# Fitting a minibinder to a bacterial DUF882 protein

The binder covers a strand near the target's C-terminus, the loops flanking it, and a neighbouring loop that leads into a helix. This surface mixes hydrophobic side chains, arginines and exposed backbone. The target is a bacterial DUF882 domain-containing protein, possibly one domain of it, and the binder is a helical minibinder of 86 residues.

Target sequence: MPSLSPHFRLEELACRCGCGGEAQPEILANLTRVVLMLERVRLAIGHKPIRITSGYRCAKHNKAVGGRPQSLHLTGRAADIQVDDLLPSQLQAIVIKSVPEAHGIGRHARFTHLDVRGFRLIFDYS

Starting binder: NELKDFFLAVYKIAASFYKGEENAEEKALDLLEKFVKYVKENEGVIILDEAVKELMKLKGFSDEEIEKNSKKVLKELQKYVEEFSQ

Predicted structure:
Amino acid sequence: MPSLSPHFRLEELACRCGCGGEAQPEILANLTRVVLMLERVRLAIGHKPIRITSGYRCAKHNKAVGGRPQSLHLTGRAADIQVDDLLPSQLQAIVIKSVPEAHGIGRHARFTHLDVRGFRLIFDYS
Amino acid sequence: NELKDFFLAVYKIAASFYKGEENAEEKALDLLEKFVKYVKENEGVIILDEAVKELMKLKGFSDEEIEKNSKKVLKELQKYVEEFSQ
Repeated sequence: MPSLSPHFRLEELACRCGCGGEAQPEILANLTRVVLMLERVRLAIGHKPIRITSGYRCAKHNKAVGGRPQSLHLTGRAADIQVDDLLPSQLQAIVIKSVPEAHGIGRHARFTHLDVRGFRLIFDYS
Repeated sequence: NELKDFFLAVYKIAASFYKGEENAEEKALDLLEKFVKYVKENEGVIILDEAVKELMKLKGFSDEEIEKNSKKVLKELQKYVEEFSQ
């Protein structure tokens, strides 16, 4: 699959079901915005590799994994990530301090949700 | 847009603070306007748990009431946020 940015390939953000829905033009445009934000995260963490645990989800896959009906993953506007050398809380603190391009920042205990919703919103999961 | 939808969710919470009162809608809109001003003064950044406490403070809840009840209000707004974030 092609690269969306210097360090992120489309396959890393693709729907895990294998449907190929990430190739839709609007989804691809949104994923490009997400990976540009992730490039900023990568710089802020000292060029450490970012593992994308979830990117775009088609409607079927979103339901299968317990995603919400209005999830920003459905339109390719969000990514859930981990960095092996950082605790989720450490990554979250760096992104909050240093990455204004990350808009929604979900502080989960096991991963970090990042999105491009258009305004900065920092929240915990219930 | 998502910011407008977020403020609509905040408005619903604000309206719940005035349920049963005369002019409840006007009071809730006034509270929302104060909340929007707070967000602007915080450079457009919303930290959800702090924002809930500030919304309650702007309404006029005491520090004791906020400490006791802010988690309940937060959970309601978290449900909304999670609809877009999971």

All structures and outcomes here are computer predictions, and none has been measured. Each step mutates the parent sequence, meaning the best design so far, and is compared with it.

## The central loop and the terminal helices

Step 1. What does D5A+I46F+S70A do to the starting binder?

Result: It is expected to be a much weaker binder. In the parent, the binder's Ile46 rests against target Phe119 and Leu121 while its backbone hydrogen-bonds to Arg120 and Ile122. The variant cannot be placed reliably. The binder's Asp5 and Ser70 have no lasting target contacts, so crowding by the new ring is a plausible cause, though untested alone.

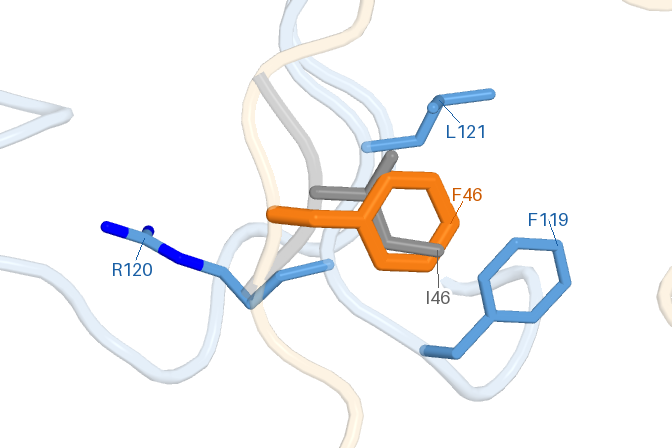
I46F beside target Phe119, Arg120 and Leu121, with the old side chain gray, the new one orange and target residues blue. These views use one predicted model apiece and draw its polar contacts as dashes; only those that persist from model to model count as bonds in the text.

Step 2. How does L3R, in helix 1, fare?

Result: The modelled interaction gets stronger. Like leucine, the binder's Arg3 lies against target Phe119, and its neighbour Glu2 gains contact with target Leu72. Arginine may suit this spot because it can lay both a hydrocarbon stem and a positive charge against an aromatic ring. L3R is carried forward.

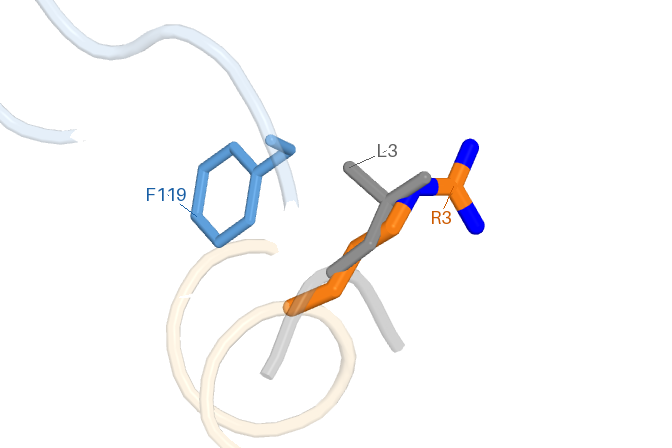
L3R next to target Phe119.

Step 3. What happens with E83Y, in helix 4?

Result: This mutation is expected to hurt greatly. The binder's Glu83 forms a salt bridge with target Arg68 and a backbone hydrogen bond with Ser71. Tyrosine still touches target Arg68 and Gln70 but loses both bonds, suggesting that bulk cannot substitute for these polar links.

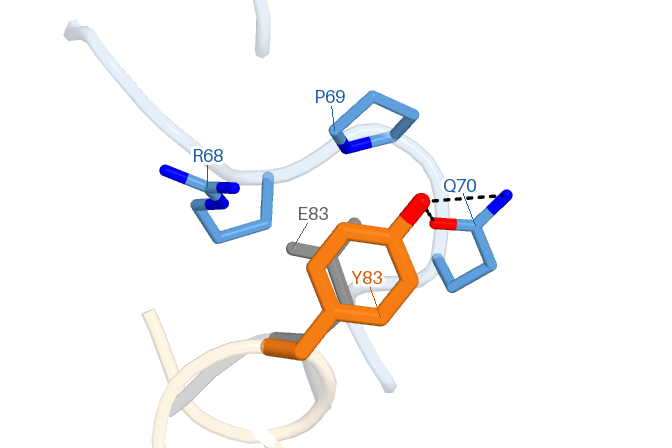
E83Y with target Arg68, Pro69 and Gln70.

Step 4. Where does F6M+V81L+E82W+F84L lead?

Result: The variant is a far poorer predicted binder. In the parent, the binder's Phe6 and Val81 together cover target Phe119, Leu121 and Phe123, Glu82 meets Tyr125 and Ser126, and Phe84 touches Gln70. With all four reshaped, no dependable binding arrangement emerges, and no single mutation can be blamed.

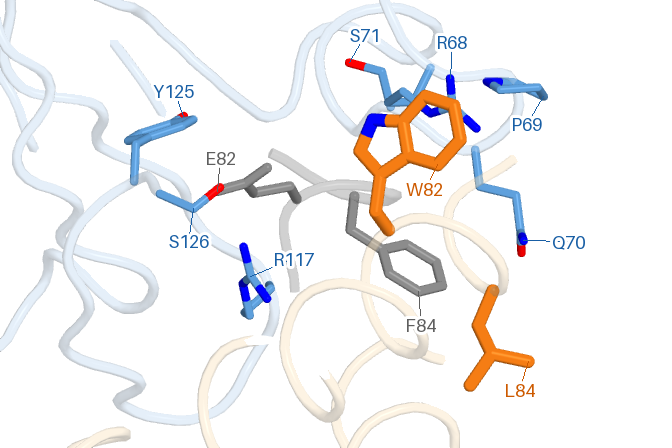
E82W and F84L, with the variant laid onto the earlier design's pose, near target residues including Gln70, Tyr125 and Ser126.

## The target's tail and the binder's body

Step 5. What about A15L+D30K+E43G+E82Q?

Result: The set is expected to help. Only binder position 82 contacts the target. Its glutamate lies against Tyr125 and hydrogen-bonds to Ser126, whereas glutamine merely grazes Arg68, Asp124 and Tyr125. Fewer contacts do not explain a gain. Removing a negative charge near target Asp124 might, as might the other mutations. All four join the parent sequence.

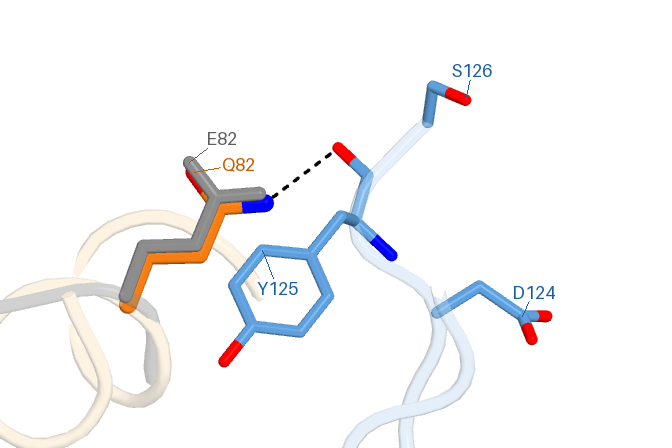
E82Q beside target Asp124, Tyr125 and Ser126.

Step 6. How does F7L+L8K+Q78N compare?

Result: It is a better predicted binder. The binder's Asn78 keeps the hydrogen bond that glutamine makes to the backbone of target Asp124. Binder Gln82 now bonds to that backbone too and settles against Tyr125. The shorter amide may let helix 4 sit more snugly, although positions 7 and 8, which lack steady target contacts, could contribute indirectly. All three are kept.

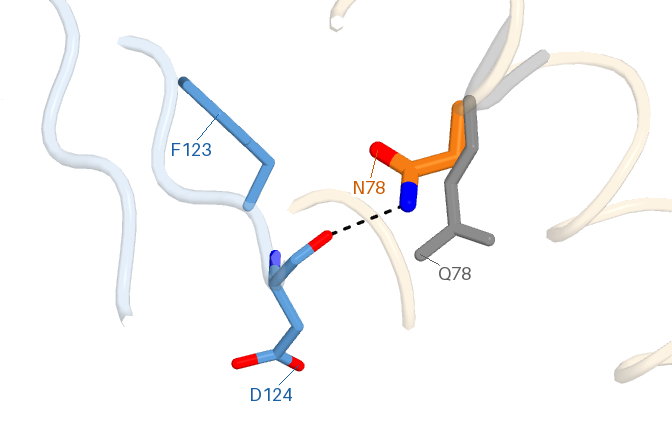
Q78N with target Phe123 and Asp124.

Step 7. What follows from E22K+N69E+L77I?

Result: The modelled interaction gets weaker. None of these binder positions holds a target contact before or after, so the interface offers no explanation. Altered surface charge or helix packing is possible.

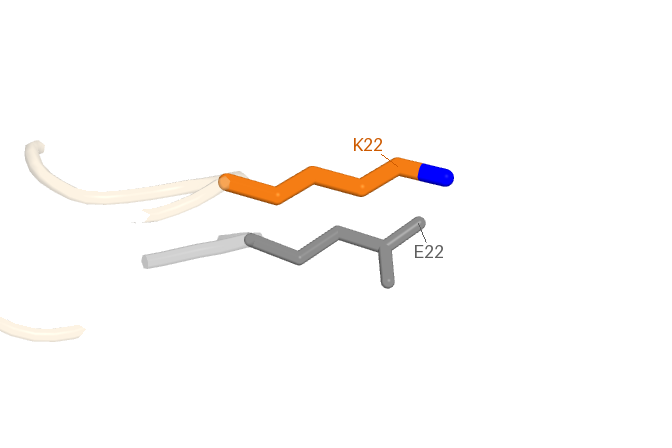
E22K, with no target residue close enough to draw.

Step 8. What is the effect of F17V+A24P+V36I?

Result: The variant is expected to be a weaker binder. Old and new side chains alike, in binder helices 1 and 2, make no steady target contact. Any effect presumably passes through the binder's own fold.

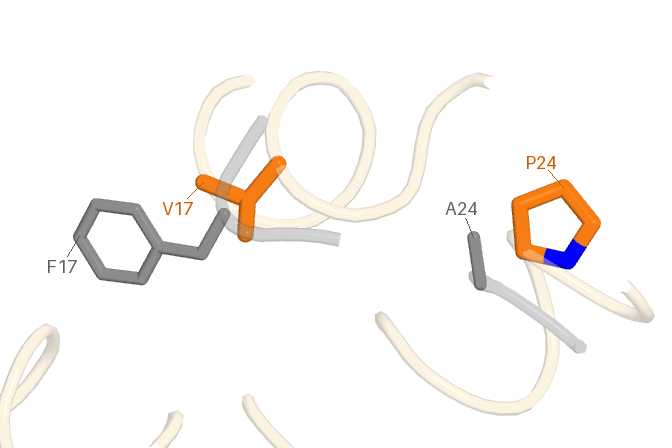
F17V and A24P, with no target residue within drawing range.

## The binder's C-terminal end and its supporting helices

Step 9. How does R3L+I47T+E83I+F84Y turn out?

Result: The modelled interaction gets much weaker, and the binder's placement becomes uncertain. The set undoes step 2, puts a polar threonine where binder Ile47 meets target Ile122, and removes the charge that pairs with target Arg68. It also adds a hydroxyl to the ring lying against target Gln70 and Leu72. Losing Glu83 could be enough, given step 3, but the effects are not separated.

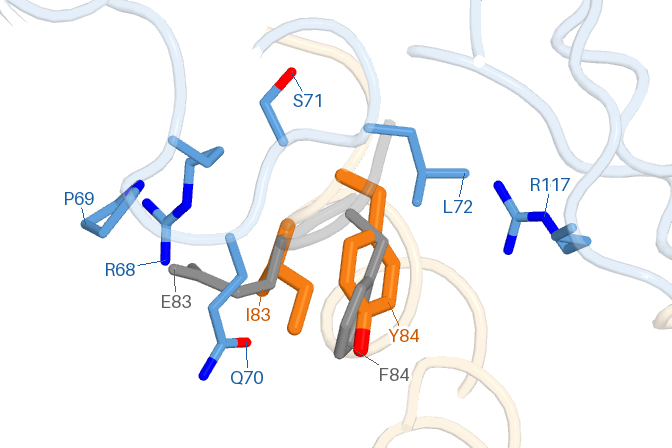
F84Y and E83I near target residues including Arg68, Gln70 and Leu72.

Step 10. What does V36I do alone?

Result: Predicted binding is essentially unchanged. Neither side chain engages the target, and binder helix 2 appears to accommodate the extra carbon. The parent keeps valine.

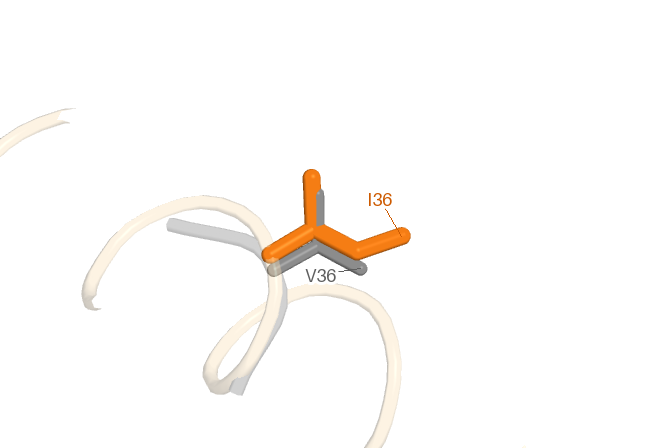
V36I, with no target residue near enough to show.

Step 11. What comes of I47S+E83A+F84M+S85E?

Result: These mutations are expected to hurt severely, and no reliable complex is found. The binder's Ser85 normally nestles against target His113 and Phe123, hydrogen-bonds to Arg117, and bonds through its backbone to His113 and Tyr125. Glutamate may be too large there. However, the set also removes the binder's Ile47 side chain, Glu83 charge and Phe84 ring, so the cause stays open.

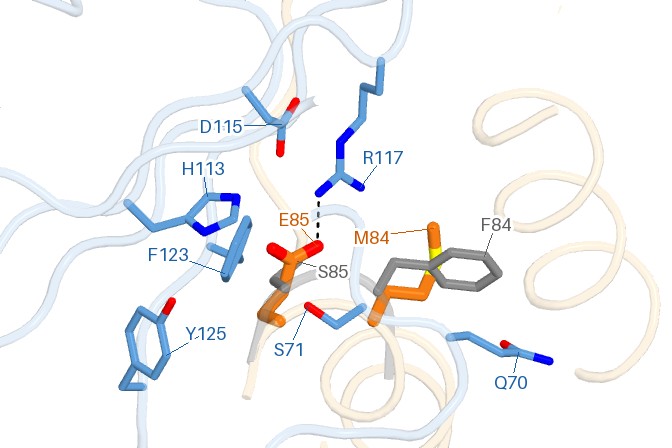
S85E and F84M among target residues including Gln70, His113, Arg117 and Phe123.

Step 12. How does F17V behave by itself?

Result: It gives a poorer predicted binder. Neither residue has a steady target contact. Replacing a large ring with a small, branched side chain less suited to helices may loosen the binder's fold, and could account for the loss in step 8.

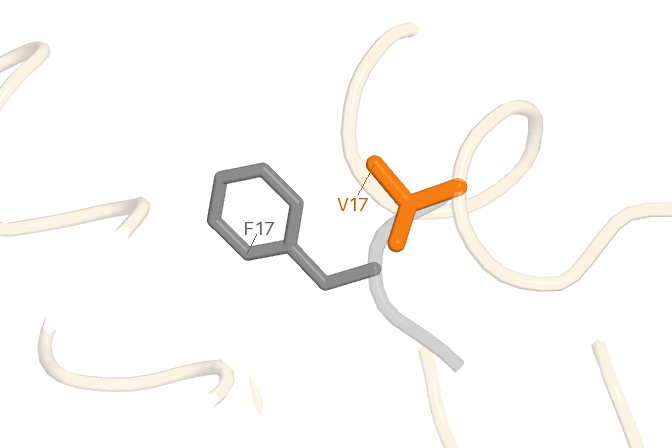
F17V, with no target residue close enough to include.

Step 13. What does the charge reversal K40E bring?

Result: It is expected to hurt. Binder position 40 stays off the target, yet the C-terminal contacts shift: binder Ser85 loses its backbone hydrogen bond to target Tyr125, while Gln86 comes to touch that tyrosine. The lost bond may matter, but how the mutation causes this is unclear.

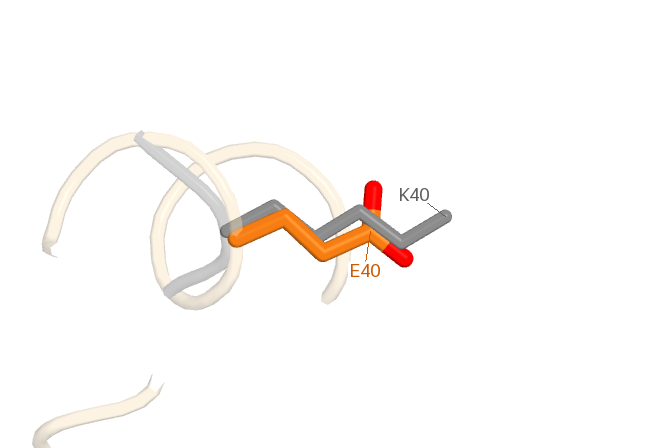
K40E, with no target residue in drawing distance.

## Around the target's strand

Step 14. What happens when F6Y adds a hydroxyl to helix 1?

Result: The variant is expected to be a far weaker binder. The binder's Phe6 presses against target Phe119 and Leu121, but tyrosine only brushes Leu121. Binder Ser85 also loses its backbone bond to target Tyr125. This hydrophobic patch probably has no room or bonding partner for the hydroxyl.

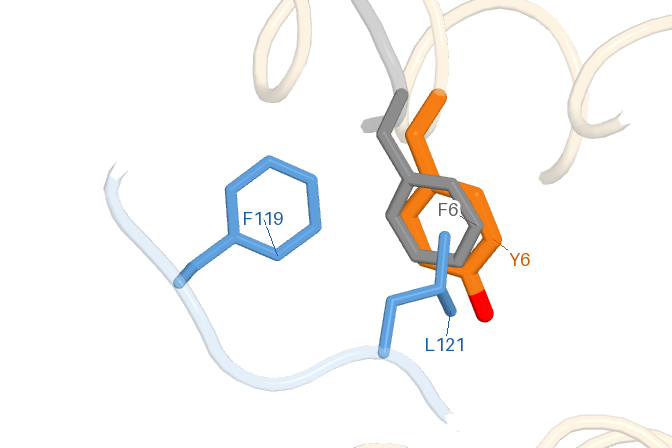
F6Y with target Phe119 and Leu121.

Step 15. What does A24P do on its own?

Result: The modelled interaction stays about level, and the parent keeps alanine. Neither residue engages the target, and proline seems tolerated at this point in binder helix 2. With steps 10 and 12, this points to F17V as the costly part of step 8.

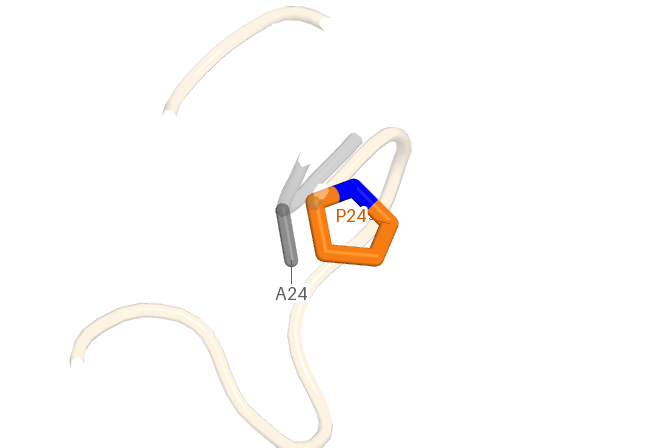
A24P, with no target residue close enough to appear.

Step 16. How does R3F+I46M+Q82R perform?

Result: It is a much poorer predicted binder. The binder's Phe3 still touches target Phe119. Met46 keeps the backbone bonds and the Phe119 contact but loses target Leu121. Arg82 retains a hydrogen bond to the backbone of target Tyr125, while giving up glutamine's packing there and its bond to Asp124. Binder Ser85 loses its Tyr125 bond too. These losses may add up.

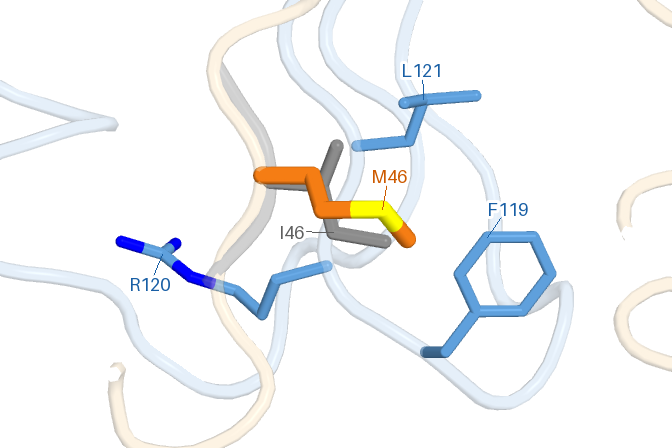
I46M beside target Phe119, Arg120 and Leu121.

Step 17. What results from R3I+F6H+V81L+E83K?

Result: The modelled interaction gets far weaker, with no trustworthy placement. The set alters three binder residues covering target Phe119, Leu121 and Phe123, and puts a positive lysine where glutamate pairs with target Arg68. Charge repulsion and a more polar ring at position 6 are likely contributors, consistent with steps 3 and 14, though neither is isolated.

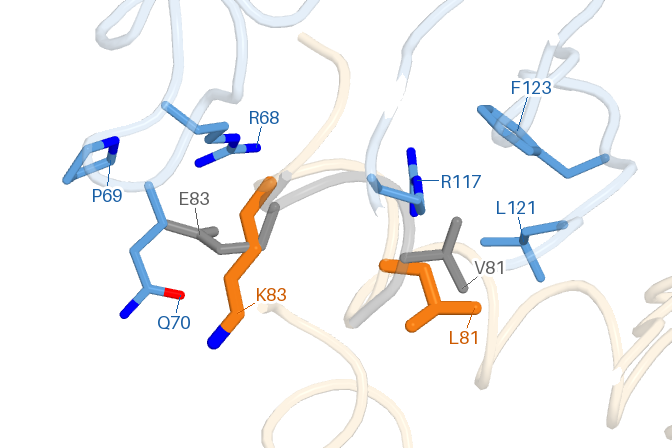
E83K and V81L near target residues including Arg68, Leu121 and Phe123.

Step 18. What is the outcome of V45Q+I47L+F84W?

Result: The combination is expected to hurt badly. The binder's Gln45 keeps valine's contact with target Arg120, adds a hydrogen bond to it, and reaches Ile122. Leu47 still meets target Ile122, and Trp84 preserves the contacts with Gln70 and Leu72. Nothing here explains the drop, so retained contacts alone do not guarantee a good predicted fit.

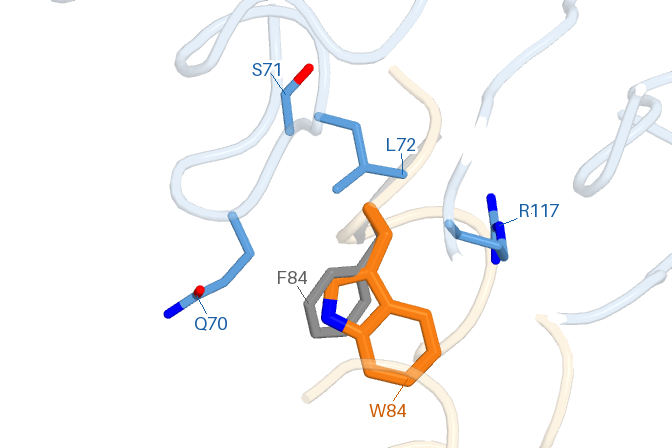
F84W with target Gln70, Ser71, Leu72 and Arg117.

## The best design

The best design comes from step 6 and carries L3R+F7L+L8K+A15L+D30K+E43G+Q78N+E82Q. It is expected to be a much stronger binder than the start, and its interface is modelled with confidence.

Its sequence is: NERKDFLKAVYKIALSFYKGEENAEEKALKLLEKFVKYVKENGGVIILDEAVKELMKLKGFSDEEIEKNSKKVLKELNKYVQEFSQ

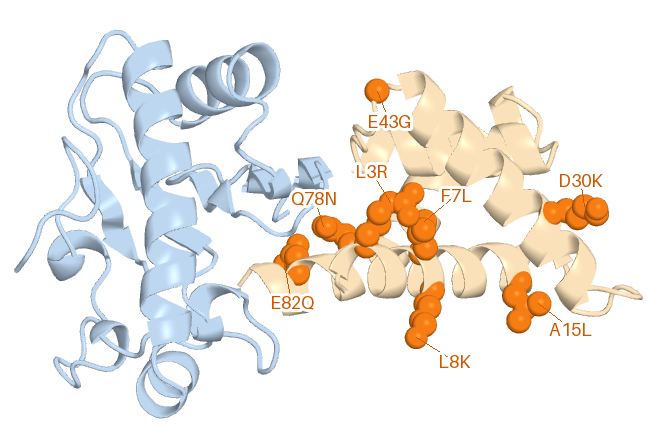
The whole final complex, with the target pale blue, the binder pale orange and side chains that differ from the start as orange spheres.

## What this target wants

Along the target's strand, the predictions favor backbone pairing by binder residues 46 and 48, with Val45, Ile46, Ile47, Leu48 and Val81 supplying hydrophobic cover. They favor phenylalanine at binder position 6 against target Phe119 and Leu121, and arginine over leucine at position 3.

Around target Arg68 through Leu72, they favor an acidic Glu83 on the binder, followed by aromatic Phe84, with small Ser85 beside target His113 and Arg117. Binder Glu2 provides another salt bridge, to target Arg77. Near target Asp124 and Tyr125, the neutral amides Asn78 and Gln82 hydrogen-bond to the backbone, though each arrives with other mutations.

The clearest things to avoid, according to the predictions, are tyrosine at binder positions 6 or 83 and, away from the interface, F17V and K40E. Substitutions at 45 through 47, 81, 84 and 85 appear only in combinations with much weaker predicted binding, so keeping those residues is the cautious choice, although their individual tolerances are unknown.